Student: The target is a Fido domain-containing protein from Candidatus Gottesmanbacteria.

Target sequence: MKYLTTEDVLLLHHLSVEKSGGSHGLRDPGLLDAAVHRPQATFAGEDLYPTIFDKAGALCHSLIKNHAFVDGNKRTSLLSAMTMLELNGYVFQCEQEQLVAFGLKIDNENVSPEGIATWFKAHSTKR

Starting minibinder sequence: SREAKIEQILDEDVLRFLQRMKAKGGTAEEVLEKVREEGEKAPDDDPEGKFLKNKILRVLSNPELKRRFLSQ

Tutor: All structures and effects on binding here are computational predictions, not measurements.

Student: What does E38D do to the binder?

Tutor: It is expected to reduce affinity relative to the start. Aspartate keeps the negative charge at this position in helix 3 but shortens the side chain. Neither version has a reliable placement on the target, so contacts cannot explain the difference.

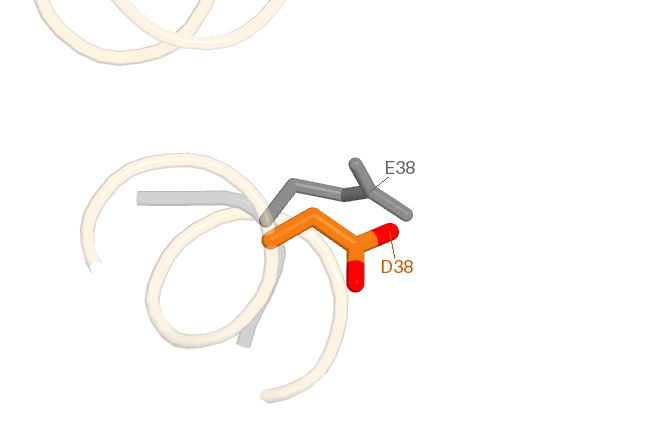
Binder substitution E38D, with the old side chain gray and the new one orange; target residues, blue in close-ups, are too distant to appear here. Throughout, dashed lines are the polar contacts of just the one model drawn; some don't hold up in repeat predictions, and the text doesn't count them.

Student: What about Q8A/L10A, again from the start?

Tutor: Predicted binding is weaker. The binder gives up a polar amide in helix 1 and a hydrophobic side chain in the following loop. That may remove useful surface, but the binding mode remains uncertain, and the starting design stays.

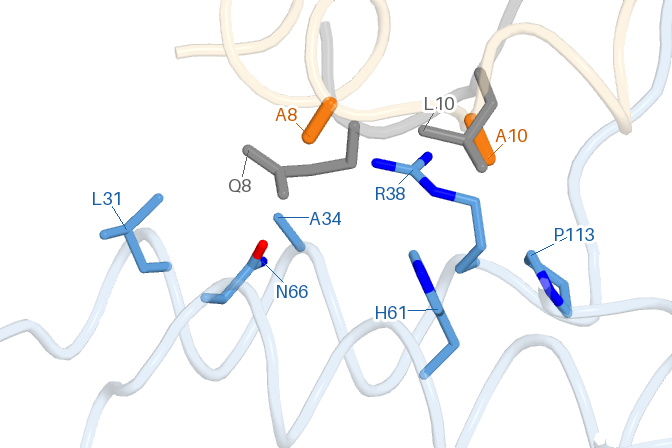
Binder substitutions Q8A/L10A, with target L31, A34, R38, H61, N66 and P113.

Student: And E38R/K53D?

Tutor: This mutant is predicted to bind worse than the start. It reverses a charge in helix 3 and another in helix 4. With no trustworthy pose before or after, neither reversal can be tied to a target contact.

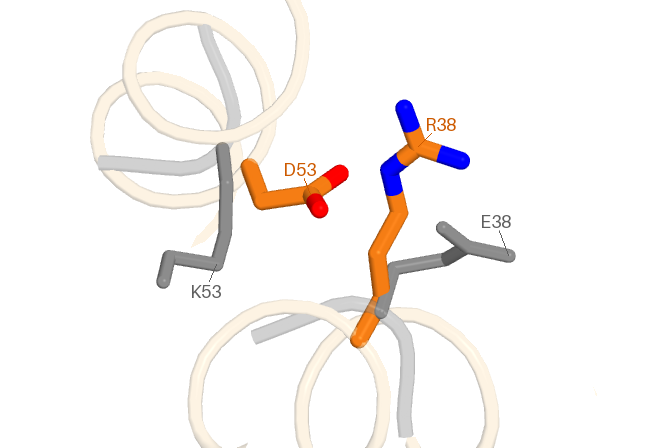
Binder substitutions E38R/K53D, with no target residue near enough to draw.

Student: How does K5A fare?

Tutor: It is expected to be a stronger binder, and becomes the best design so far. The binder now takes a defined position, with A5 in helix 1 resting against target A34 and H37. A small methyl group plausibly fits against this target helix more easily than a long, charged lysine.

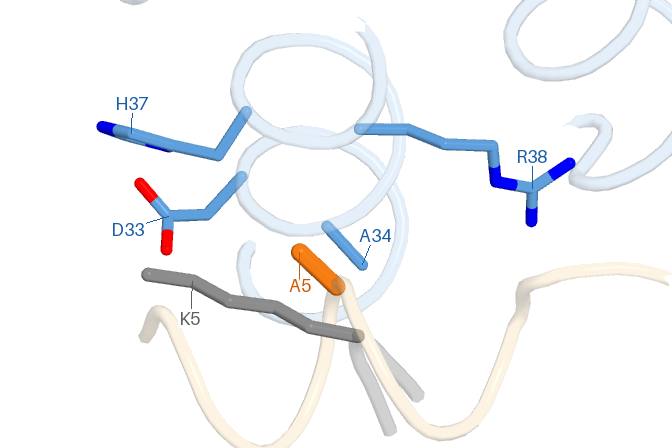
Binder substitution K5A, with target D33, A34, H37 and R38.

Student: With K5A carried forward, what does D13F/L52I do?

Tutor: Predicted binding is far weaker. Beforehand, binder D13 in helix 2 hydrogen-bonds to target Y49 and lies against it, while binder L52 in helix 4 meets target F43 and L48. The mutant has no dependable pose. Phenylalanine cannot make that side-chain hydrogen bond, and isoleucine branches closer to the backbone than leucine, so either could be responsible.

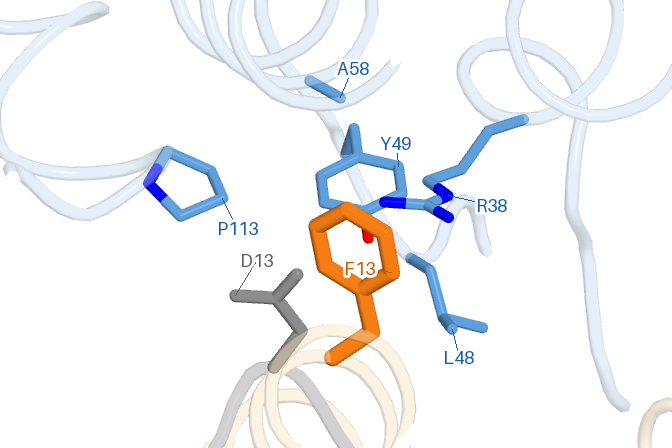
Binder substitution D13F, with target R38, L48, Y49, A58 and P113.

Student: What happens with S1Y/D13L?

Tutor: The pair is computed to be strongly unfavorable, and the binder's placement becomes uncertain. In the best design so far, S1 has a backbone hydrogen bond with target D33, which a bulky tyrosine might disturb. Leucine resembles binder D13 in shape but lacks the oxygens to bond with target Y49.

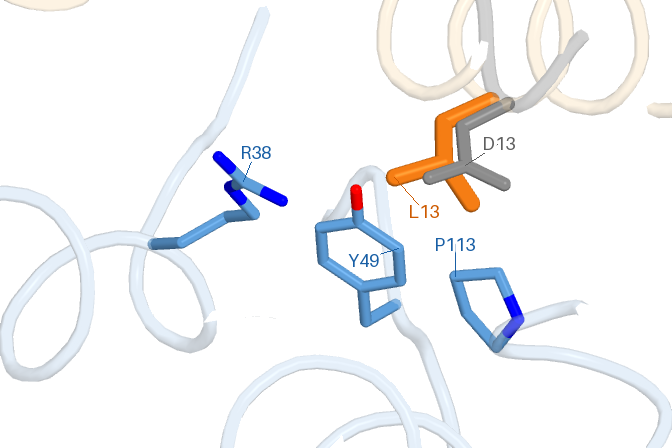
Binder substitution D13L, with target R38, Y49 and P113.

Student: And F17Y on its own?

Tutor: It is expected to reduce affinity sharply. Binder F17, in helix 2, nestles among F43, E46, D47 and L48 of a target loop. Tyrosine adds only a hydroxyl, yet the complex is no longer well defined. The site may lack room for that group, or may bury it without a hydrogen-bond partner.

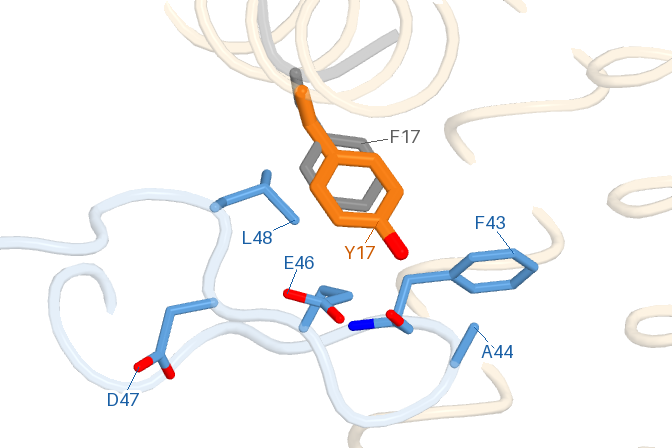
Binder substitution F17Y, with target F43, A44, E46, D47 and L48.

Student: How about D13I/R16Y?

Tutor: This mutant is predicted to bind much worse, and finds no clear position on the target. Binder R16, in helix 2, had lain along target E114 and formed a salt bridge with it. Tyrosine lacks the charge for that, and isoleucine cannot replace the hydrogen bond from binder D13 to target Y49. Both losses may contribute.

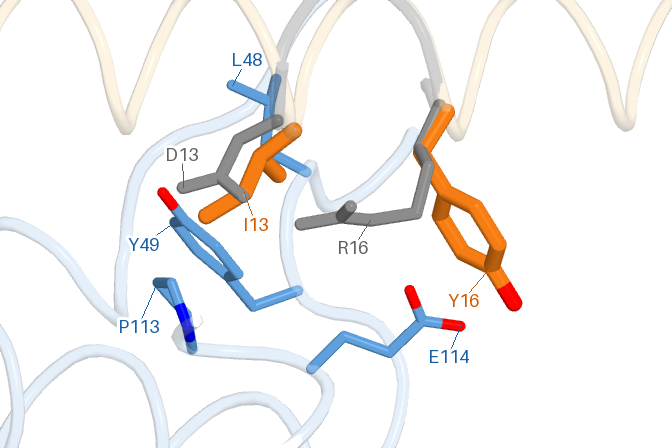
Binder substitutions D13I/R16Y, with target L48, Y49, P113 and E114.

Student: What does G49I/L52H do in helix 4?

Tutor: It is expected to give a far weaker binder, with no settled pose. Before the change, binder G49 only grazes target F43, while binder L52 sits against target F43 and L48. Histidine brings polarity to that hydrophobic patch and isoleucine might crowd it, but their effects cannot be separated.

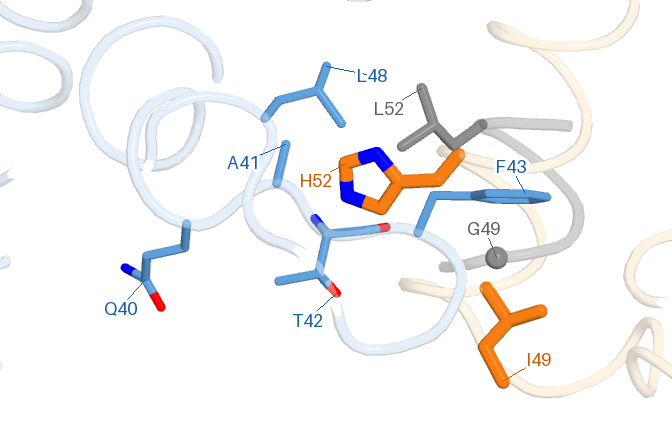
Binder substitutions G49I/L52H, with target Q40, A41, T42, F43 and L48.

Student: And K24V/L52V?

Tutor: Predicted binding is much weaker, and the placement is unreliable. Valine cannot keep the salt bridge between binder K24, in helix 2, and target E46. At binder position 52 it remains hydrophobic, but is shorter than leucine and may not reach target F43 and L48.

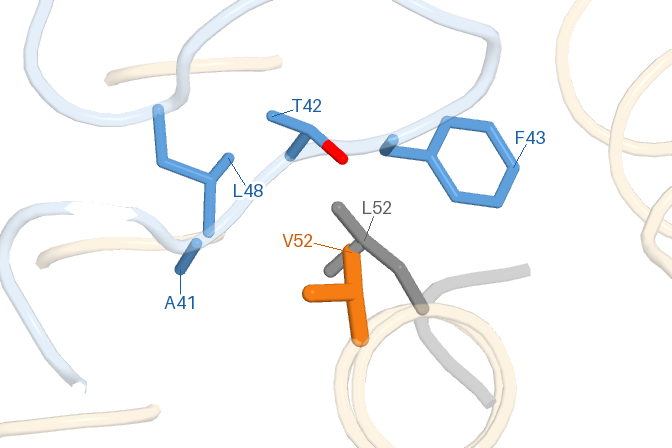
Binder substitution L52V, with target A41, T42, F43 and L48.

Student: What about G49T/I56M?

Tutor: The pair is expected to enhance affinity greatly, making K5A/G49T/I56M the best design so far. In helix 4, binder T49 now presses against target F43, which glycine hardly reached. Binder M56 meets the same residue, as isoleucine did, and its longer, flexible chain may fit the ring better. The gain comes even though binder S1 loses its bond to target D33 and binder A5 its contact with target H37.

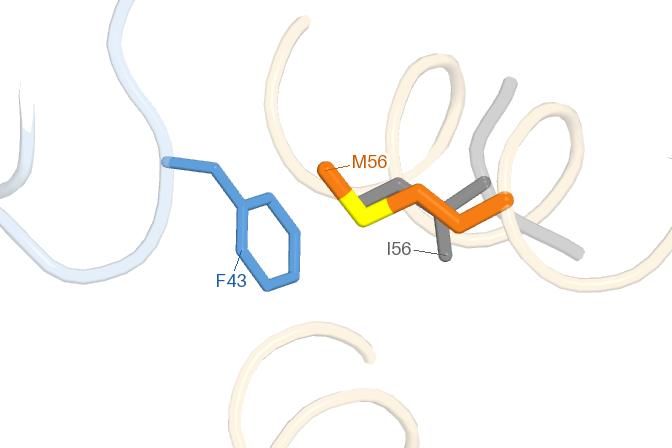
Binder substitution I56M, with target F43.

Student: Building on that design, what does F17H do?

Tutor: It is computed to be highly unfavorable. The packing of binder F17 against target F43, E46, D47 and L48 gives way to an uncertain pose. Histidine is aromatic but smaller and more polar, which suggests that this site needs a nonpolar ring.

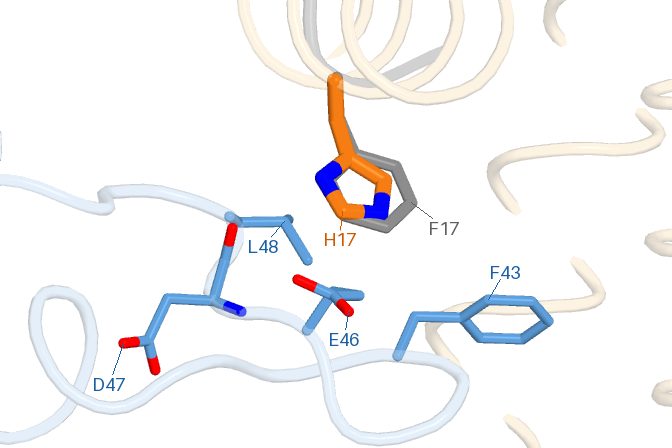
Binder substitution F17H, with target F43, E46, D47 and L48.

Student: How does K34N/K53E compare?

Tutor: It is predicted to bind far worse. Binder position 34, in helix 3, loses a faint contact with target A44. Binder E53 still lies against target F43, as lysine did, and binder M21 gains contact with target E46. These small changes do not explain the result. Possibly the added negative charge is unwelcome near a target loop carrying E46 and D47.

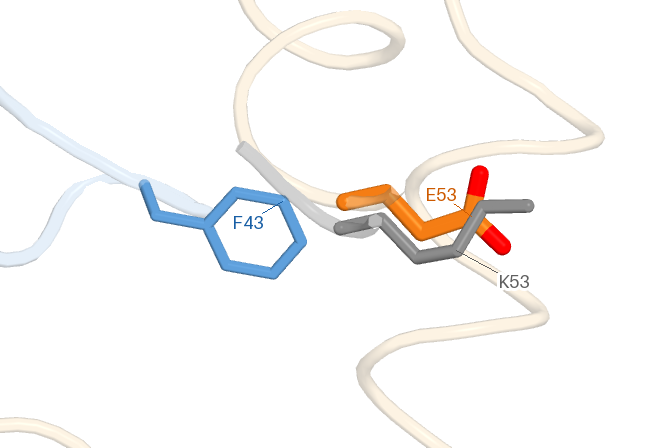
Binder substitution K53E, with target F43.

Student: What does F17Y do now that the binder has T49 and M56?

Tutor: Predicted binding is again far weaker. Where phenylalanine fitted against target F43 and E46 through L48, tyrosine leaves the binder without a convincing placement. The hydroxyl seems poorly tolerated with either version of helix 4.

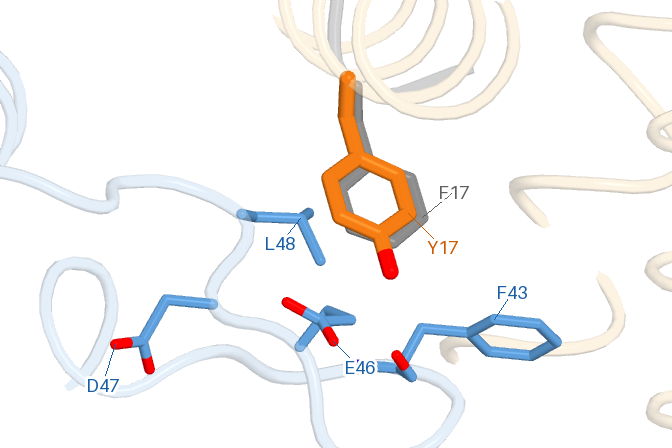
Binder substitution F17Y, with target F43, E46, D47 and L48.

Student: And A5R/R20Q?

Tutor: This mutant is expected to be a much weaker binder, and its pose is unresolved. Binder A5 had touched target A34, and arginine puts back a long, positive side chain like the original lysine. Binder R20, in helix 2, had hydrogen-bonded to the backbone of target L48 and leaned on target P50, which the shorter glutamine may not reach. Either change could account for the drop.

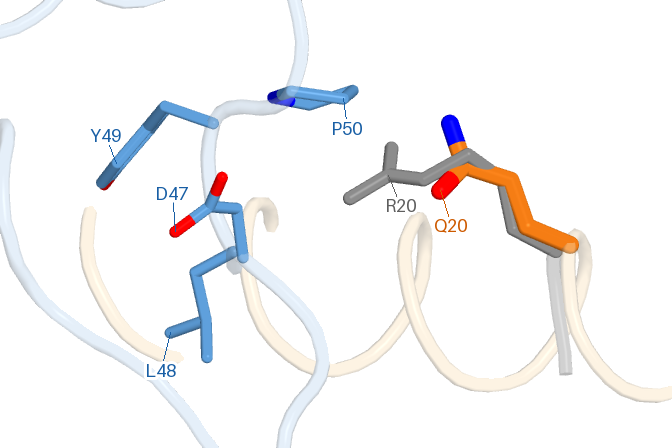
Binder substitution R20Q, with target D47, L48, Y49 and P50.

Student: What comes of combining D13I/F17Y?

Tutor: It is expected to reduce affinity greatly, leaving no reliable binding mode. Isoleucine cannot hydrogen-bond to target Y49 as aspartate does, and tyrosine alters the ring that rests against target F43 and its loop. F17Y is so costly alone that this says little about D13I.

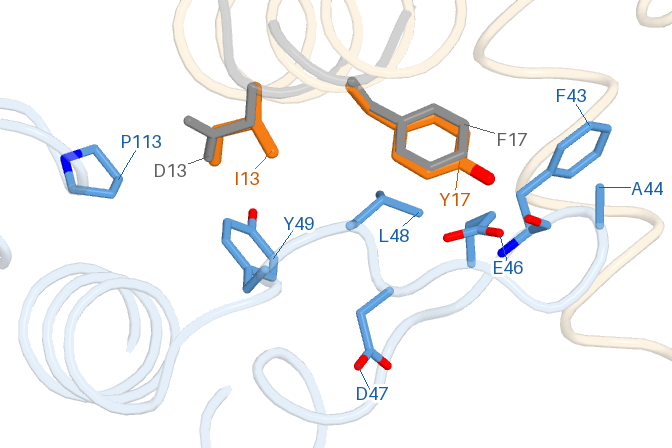
Binder substitutions D13I/F17Y, with target F43, A44, E46, D47, L48, Y49 and P113.

Student: What about M56I, returning to the starting residue there?

Tutor: It is predicted to bind much worse, so M56 stays. Isoleucine still touches target F43, but the binder shifts on the target. Because binder T49 is unchanged, this isolates a large contribution from methionine in this setting. Its unbranched chain may let helix 4 settle against the ring in a way that isoleucine does not.

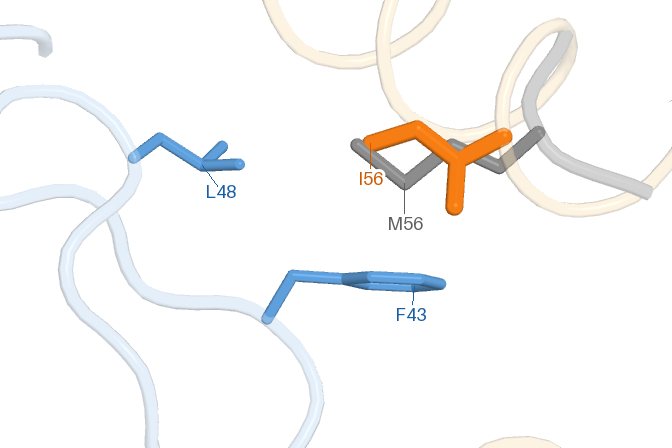
Binder substitution M56I, with target F43 and L48.

Student: How does L10D/E48Y fare?

Tutor: Predicted binding is stronger, and both substitutions are kept. Binder loop position 10 trades packing against target H61 and P113 for a salt bridge with target R38. In helix 4, binder Y48 hydrogen-bonds to the backbone of target T42, whereas glutamate had no lasting contact. Binder S1 also gains backbone hydrogen bonds with target D33 and H37, and contact with target A34 passes from binder A5 to A4. Neither substitution can be credited alone.

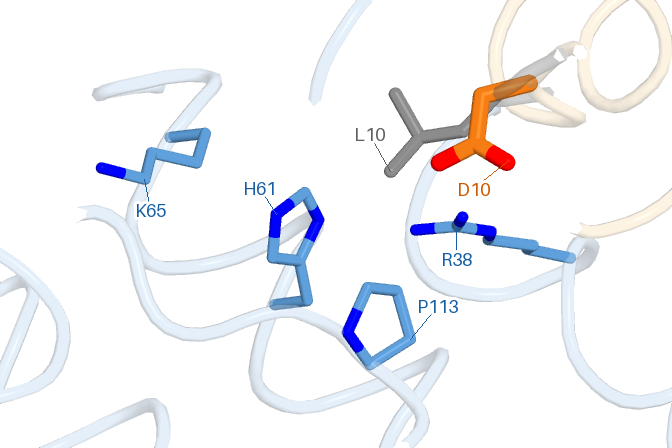
Binder substitution L10D, with target R38, H61, K65 and P113.

Student: Which design is best overall?

Tutor: The one carrying K5A/L10D/E48Y/G49T/I56M, which is predicted to bind far better than the start and has a well-defined modelled interface.

Final sequence: SREAAIEQIDDEDVLRFLQRMKAKGGTAEEVLEKVREEGEKAPDDDPYTKFLKNKMLRVLSNPELKRRFLSQ

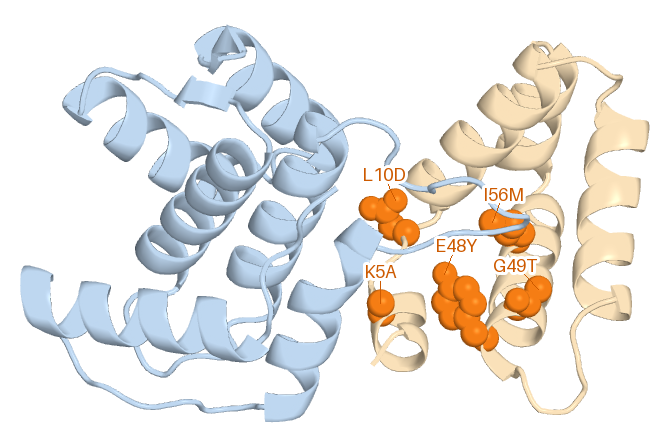
The whole final complex, with the target pale blue, the binder pale orange and side chains that differ from the start as orange spheres.

Student: What does this target want from a binder?

Tutor: The predictions favor close packing around target F43, supplied by binder F17, V35, E38, T49, L52, K53 and M56. The clearest preferences, from single substitutions, are phenylalanine at 17 and methionine over isoleucine at 56.

Around that core they favor complementary polar groups. Binder D10 and D13 pair with target R38, and D13 also bonds to target Y49. Binder R16 and K24 pair with target E114 and E46, respectively. Binder R20 and Y48 bond to the target loop's backbone, binder Q8 reaches target S62 and N66, and a small residue at binder position 5 suits the helix around target H37.

They disfavor tyrosine or histidine at binder position 17 and a long, positive side chain at 5. They also argue against hydrophobic replacements for binder D13, replacing L52, or removing the positive charges at 16, 20, 24 and 53, although that evidence is less direct because those substitutions always come with another.